A tryptophan sat in a loop of the target, with a proline next to it and a scattering of polar side chains farther out. That was the site for a 64-residue helical minibinder against EEF1A lysine methyltransferase 3-like, from the skate family Rajidae. Every structure here was computed, and every change in binding was predicted rather than measured.

The target sequence: MQAVPPTVKIEKPEEPETFENKERHFEFCGHRLQITQHLKTLGIPAVIWPSGLALCRYFDKVRMDFSGKKIIELGSGTGLVGILATLLGGEVTLTDLPKVLHQVEDNVLKNVPSALGKRAQVCALEWGKDEGMFPSDYDVVLGSDLIYHPRHFQSLIDTLLHVSSPHTIIYFSSNISANMGGRSFHQEIVPKYFNSEILDEITAKEIRIFKLTKKYDTN

The starting binder: SREEKIKRIRYLLARLIVEADEMGDEAYRRSARFVGEVEDILETDPGVDLDALERRVKDFRASL

That tryptophan was the target's W49, and the binder's first helix met it with I17. On the same helix, Y11, R15 and V18 gathered around target F19. The second helix reached target K205 at one end and H149 and R151 at the other. Each mutant was built on the best design so far, the incumbent, and compared with it.

We begin with E22->L/R29->Y, whose predicted affinity for the target decreased. Binder E22 had no lasting contact, but R29 had hydrogen-bonded to the backbone of target A204 and leaned on E206. A rigid ring may have suited that polar corner poorly, though the mutant could not be placed reliably enough to tell.

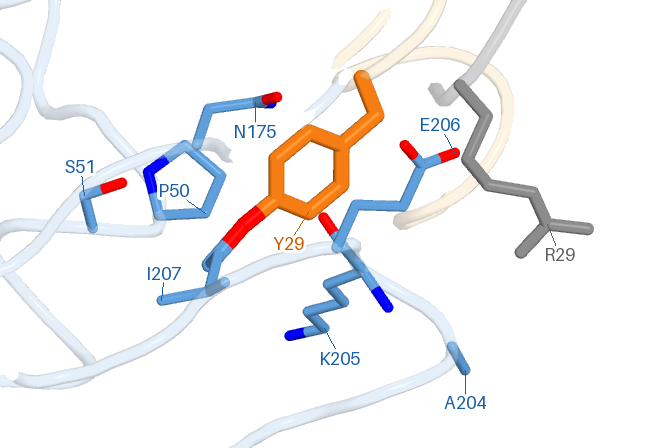
R29->Y near target A204, K205 and E206, with the old side chain gray, the new one orange and the target's residues blue. Only one of the repeated predictions is pictured each time, with dashes for its possible hydrogen bonds; a bond that most other predictions lack is treated as absent in the text.

The A14->Y/M23->Y change seemed to hurt predicted binding. Binder M23 had been free of the target, while A14 lay against target G43 and I44. An alanine facing a glycine suggests little spare room, so crowding was plausible, but no dependable complex emerged.

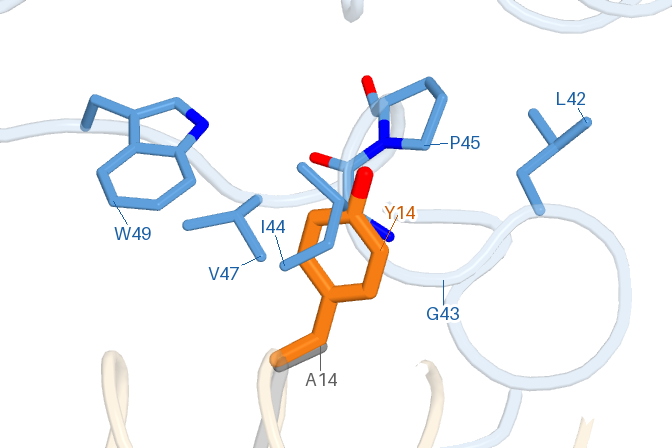
A14->Y overlaid on the earlier design's pose, beside target G43 and I44.

With D25->N/V35->A, the binder was predicted to hold the target more firmly, and this became the incumbent. Position 25, on the second helix, gave up a salt bridge to target K205 but still rested against it, and gained a hydrogen bond to the A204 backbone. An amide can donate such a bond, whereas a carboxylate cannot. Position 35 stayed out of contact, yet the whole binder shifted, bringing its R10 near target K99, so credit could not go to either swap alone.

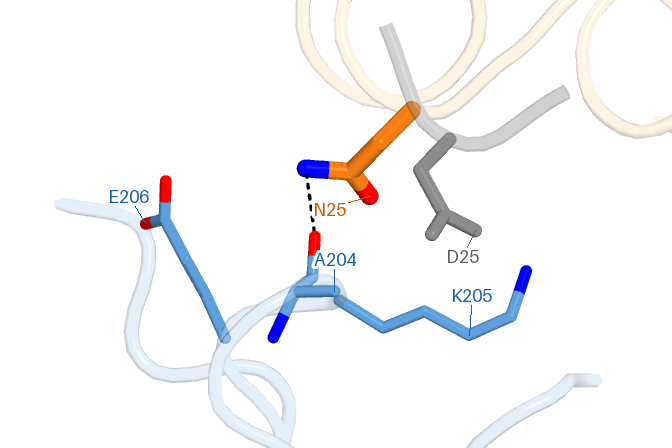
D25->N with target A204, K205 and E206.

When R10->K/D21->E was modeled, the complex was destabilized. Both swaps, on the first helix, conserved charge. The lysine still sat near the positive target K99, and the glutamate kept the salt bridge to K205 while also reaching P50. These contacts did not explain the decline.

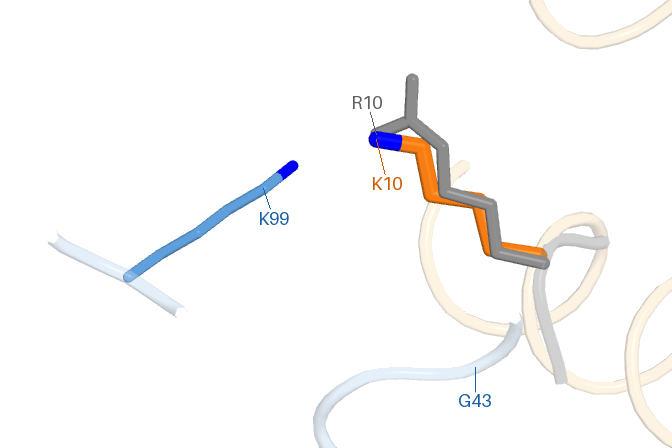
R10->K near target G43 and K99.

The binder was next changed by N25->D/E39->D, and what followed was a predicted impairment. Position 25 regained its salt bridge to target K205 but lost the bond to A204. Binder D39, previously an uninvolved glutamate, hydrogen-bonded to target H149 as its neighbor D40 let go. Either exchange could have been costly.

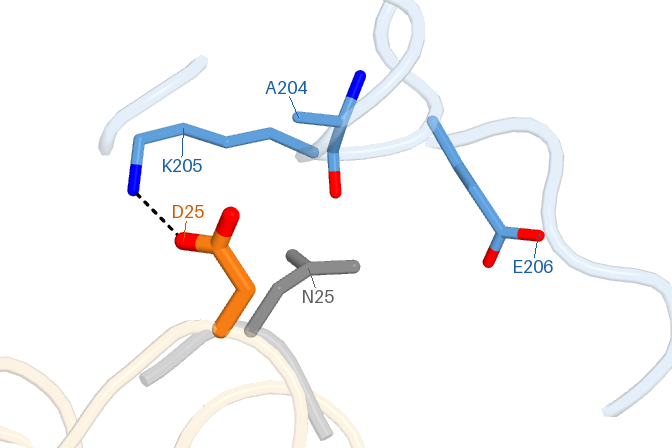
N25->D beside target A204, K205 and E206.

According to the prediction, R8->Y/R29->N/R33->L made the binder about as good at holding the target as before. Position 8 remained out of contact, and the two second-helix arginines had only grazed the target. Now N29 hydrogen-bonded to target N175 and E206, and L33 settled against A178 and N179. The fuller interface brought no clear gain, so the incumbent stayed.

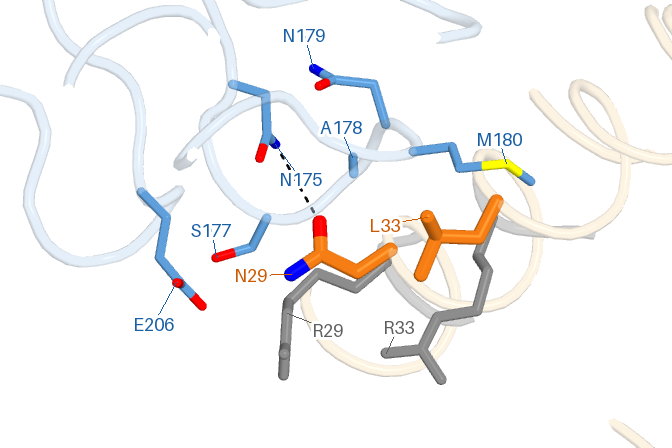
R29->N and R33->L among target N175, A178, N179 and E206.

The R29->N/E54->S mutant's computed affinity decreased. This time binder N29 bonded to target N175 but not to E206. Position 54, on the third helix, had no steady contact in either form. Serine may have weakened that helix, but the interface offered no clear cause.

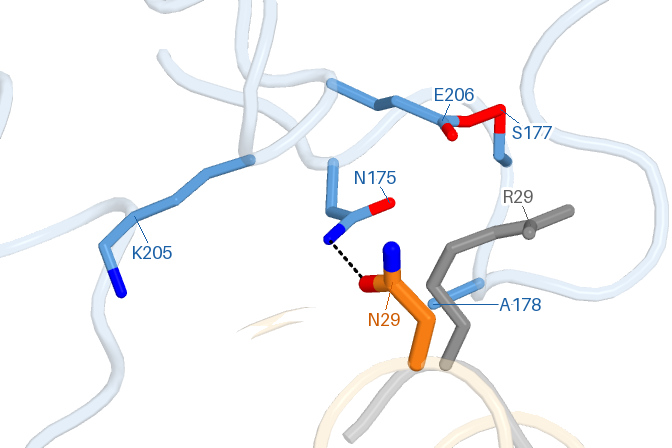
R29->N with target N175, S177 and E206.

The N25->L/E39->D change appeared to hurt in the model. Binder L25 lay against target A204 and K205, but a hydrocarbon side chain could not keep the asparagine's hydrogen bond. Once again binder D39 took over the bond to target H149 from D40. Because both mutants that removed N25 also carried D39, the two effects could not be separated.

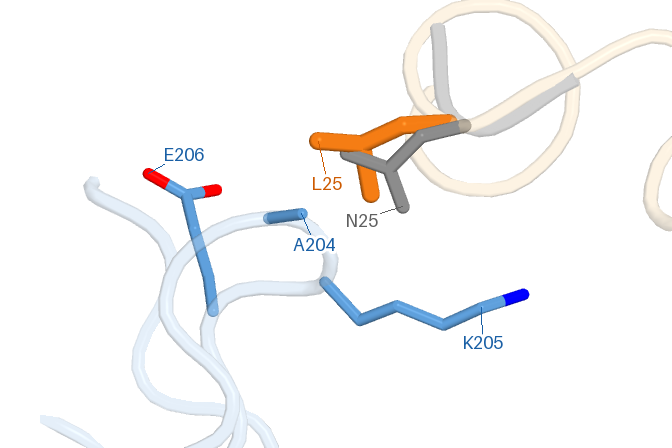
N25->L against target A204 and K205.

With R10->H/D40->T, the binder was expected to hold the target less firmly. Histidine eased the like-charge pairing with target K99 but merely brushed the surface. Threonine, on the second helix, kept the aspartate's hydrogen bond and packing with target H149. Losing a negative charge near target R151 might have mattered, although the contacts did not show it.

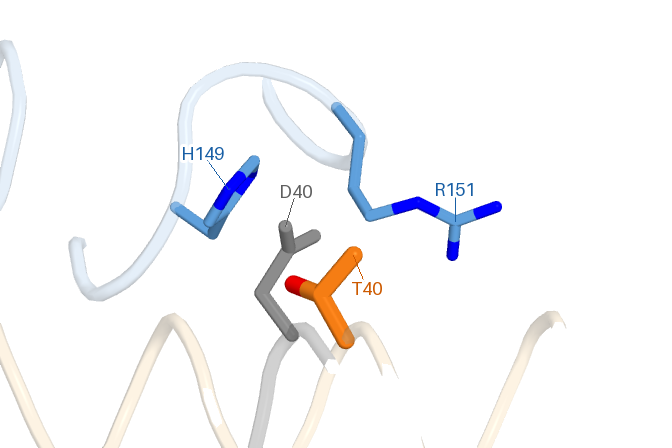
D40->T beside target H149 and R151.

Modeling R33->D/E43->D destabilized the complex. Binder D33 engaged the target more than the arginine had, touching N179 and hydrogen-bonding to the M180 backbone. Farther along the helix, however, position 43 lost its bond to target H152. Aspartate is one carbon shorter than glutamate and perhaps fell short.

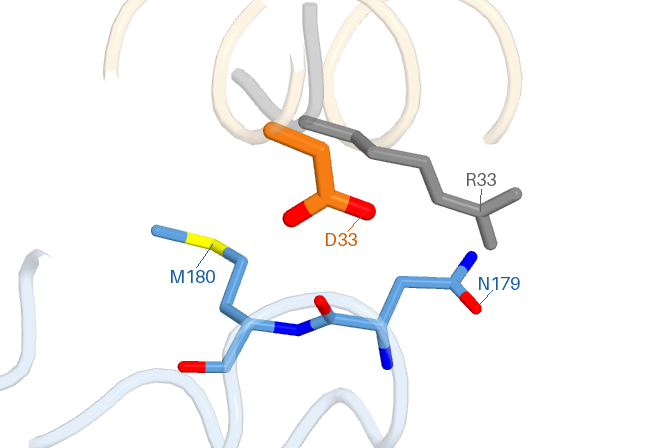
R33->D with target N179 and M180.

Then came A14->F/V18->N, and with it a large predicted impairment. Binder A14 had sat against target G43, and V18 against F19. No trustworthy pose was found, but a ring in a tight space and a polar amide facing an aromatic surface were both plausible liabilities.

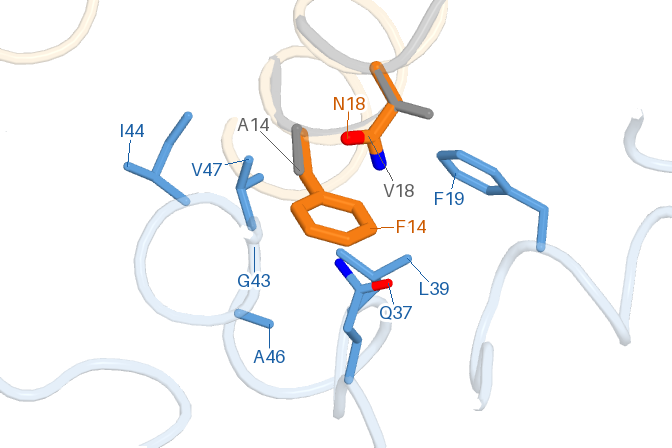
A14->F and V18->N superimposed on the earlier design's pose, near target F19, L39 and G43.

By the prediction, Y11->M/E43->N made the binder far worse at holding the target. Binder Y11 had spread across target F19, E20, L39 and K40, and E43 had bonded to H152. A flexible methionine probably could not replace that broad ring, and asparagine offered less reach and no charge. The mutant's placement was too uncertain to apportion blame.

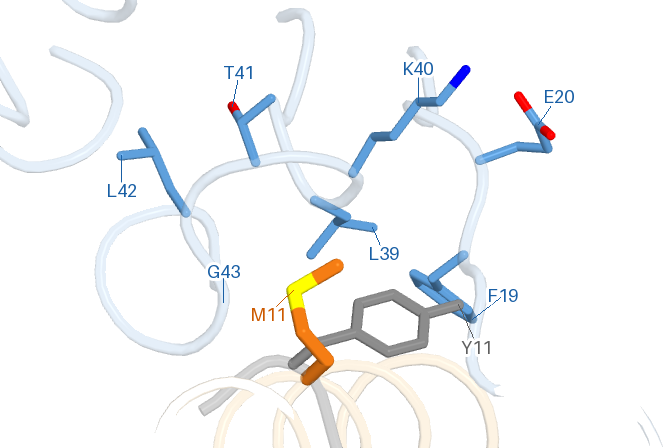
Y11->M among target F19, E20, L39 and K40.

For R10->E/E43->R, predicted affinity fell steeply. On paper, binder E10 should have complemented target K99. But the other swap replaced the partner of target H152 with a positive charge, close to target R151. Repulsion there was a reasonable guess, with no reliable structure to confirm it.

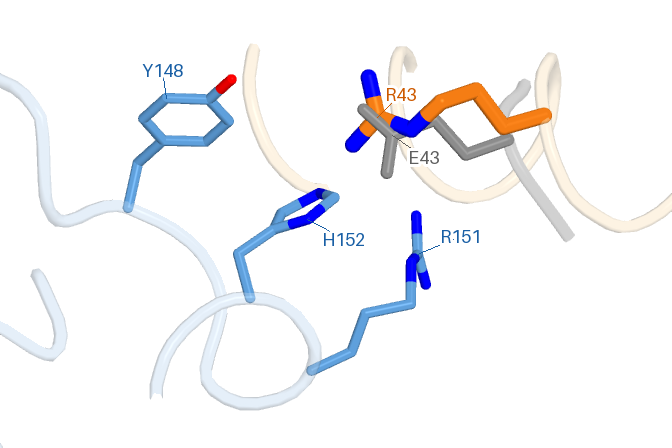
E43->R near target Y148, R151 and H152.

The I17->R/A32->F/E43->N change seemed to hurt modeled binding badly, and left the pose unresolved. It put a charge where binder I17 had rested on target W49, enlarged an alanine that had no steady contact, and again removed the glutamate that bonded to target H152. Any of these could have contributed.

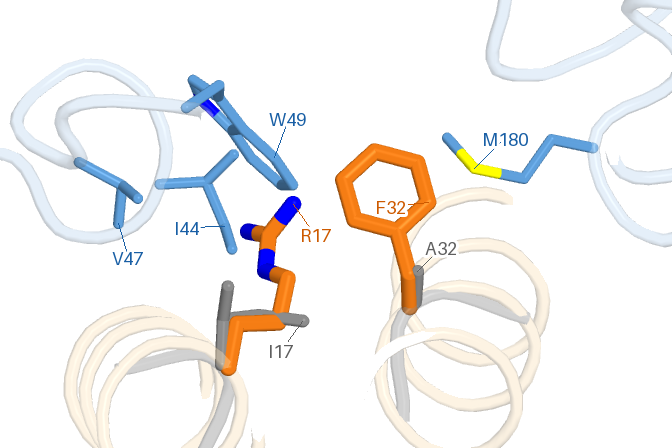
I17->R and A32->F laid onto the earlier design's pose, with target I44, W49 and M180.

With K7->Q/V18->I, the computed hold on the target grew firmer, and this mutant took over as incumbent. On the first helix, Q7 met target T41, where the lysine had found no regular partner. I18 kept the valine's contact with target F19 and extended to L39. One extra carbon plausibly filled that hydrophobic patch better, though the swaps were tested only together.

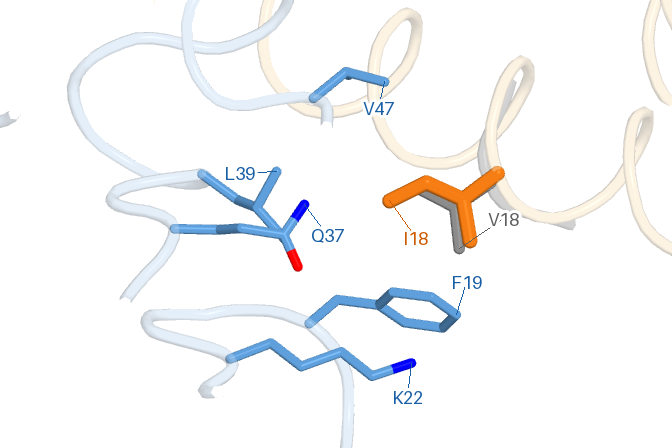
V18->I beside target F19, L39 and V47.

When R10->I/E43->D was modeled, the complex was strongly destabilized. Binder I10 escaped the like charge of target K99 and touched G43. In the incumbent, binder E43 had hydrogen-bonded to target Y148 and H152 and formed a salt bridge with R151. Aspartate kept the salt bridge but lost the hydrogen bonds, again suggesting that length mattered. The second helix also lost contact with target A178 and M180.

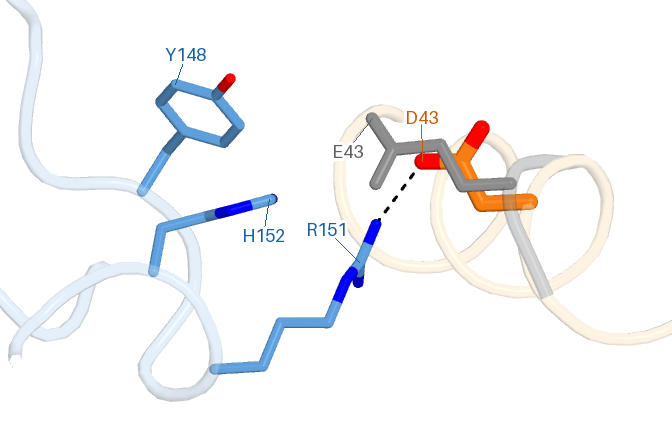
E43->D with target Y148, R151 and H152.

The binder was then changed by Y28->F/R29->N/G36->H, and a predicted enhancement followed, making this the incumbent. Binder F28 stayed on target W49 and P50, which called for no hydroxyl, but left A178. N29 kept the arginine's packing on target S177 and A178 and added hydrogen bonds to N175 and E206. Where glycine had scarcely reached target Y148, H36 lay against W49, Y148 and N179. Filling that gap was an attractive explanation, since N29 had brought no gain in earlier combinations, but no swap was isolated.

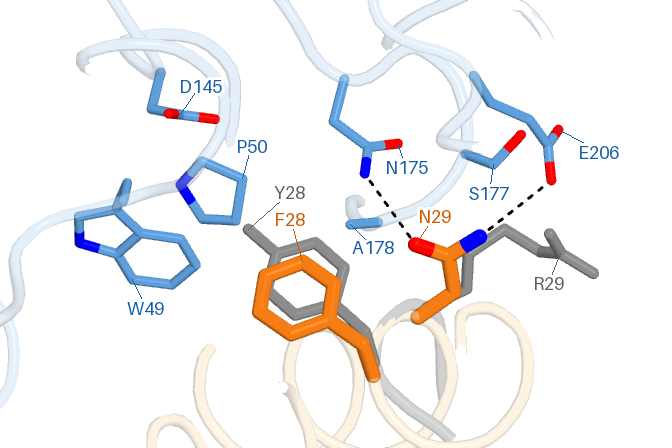
Y28->F and R29->N among target W49, P50, N175 and E206.

That mutant was the best overall, predicted to bind far better than the start and with a confidently modeled interface. It carried K7->Q/V18->I/D25->N/Y28->F/R29->N/V35->A/G36->H.

Its sequence: SREEKIQRIRYLLARLIIEADEMGNEAFNRSARFAHEVEDILETDPGVDLDALERRVKDFRASL

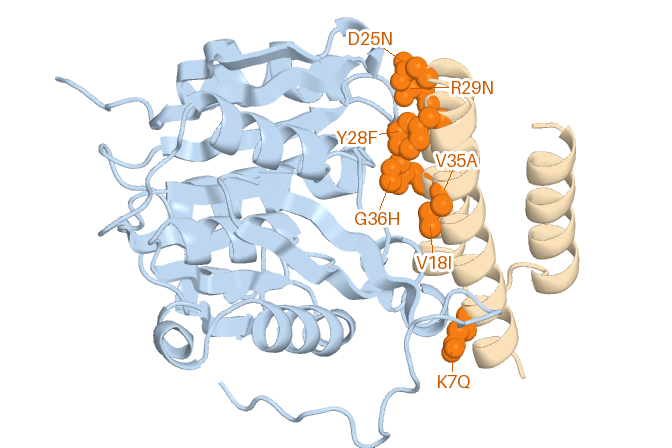
The whole final complex, with the target pale blue, the binder pale orange and side chains that differ from the start as orange spheres.

So what did this target want? With the caution that swaps always came in groups, the predictions favored a snug cover over target W49, supplied by binder I17, F28, A32 and H36. Around target F19 and L39, they favored an aromatic ring at binder position 11 and a branched hydrophobic side chain at 18, with a small alanine at 14 facing target G43.

At the polar edges, they favored asparagines at binder positions 25 and 29, bonding to target A204, N175 and E206, and acids at 21, 40 and 43, pairing with target K205, H149 and R151. Binder Q7 added a bond to the backbone of target K40.

The predictions disfavored mutants with bulky rings at binder position 14, polar or charged side chains at 17 or 18, methionine at 11, aspartate at 39, or a shortened, neutral or positive replacement for E43. Even binder R10, awkward as it looked beside target K99, was best kept, since every mutant that replaced it was predicted to bind less well.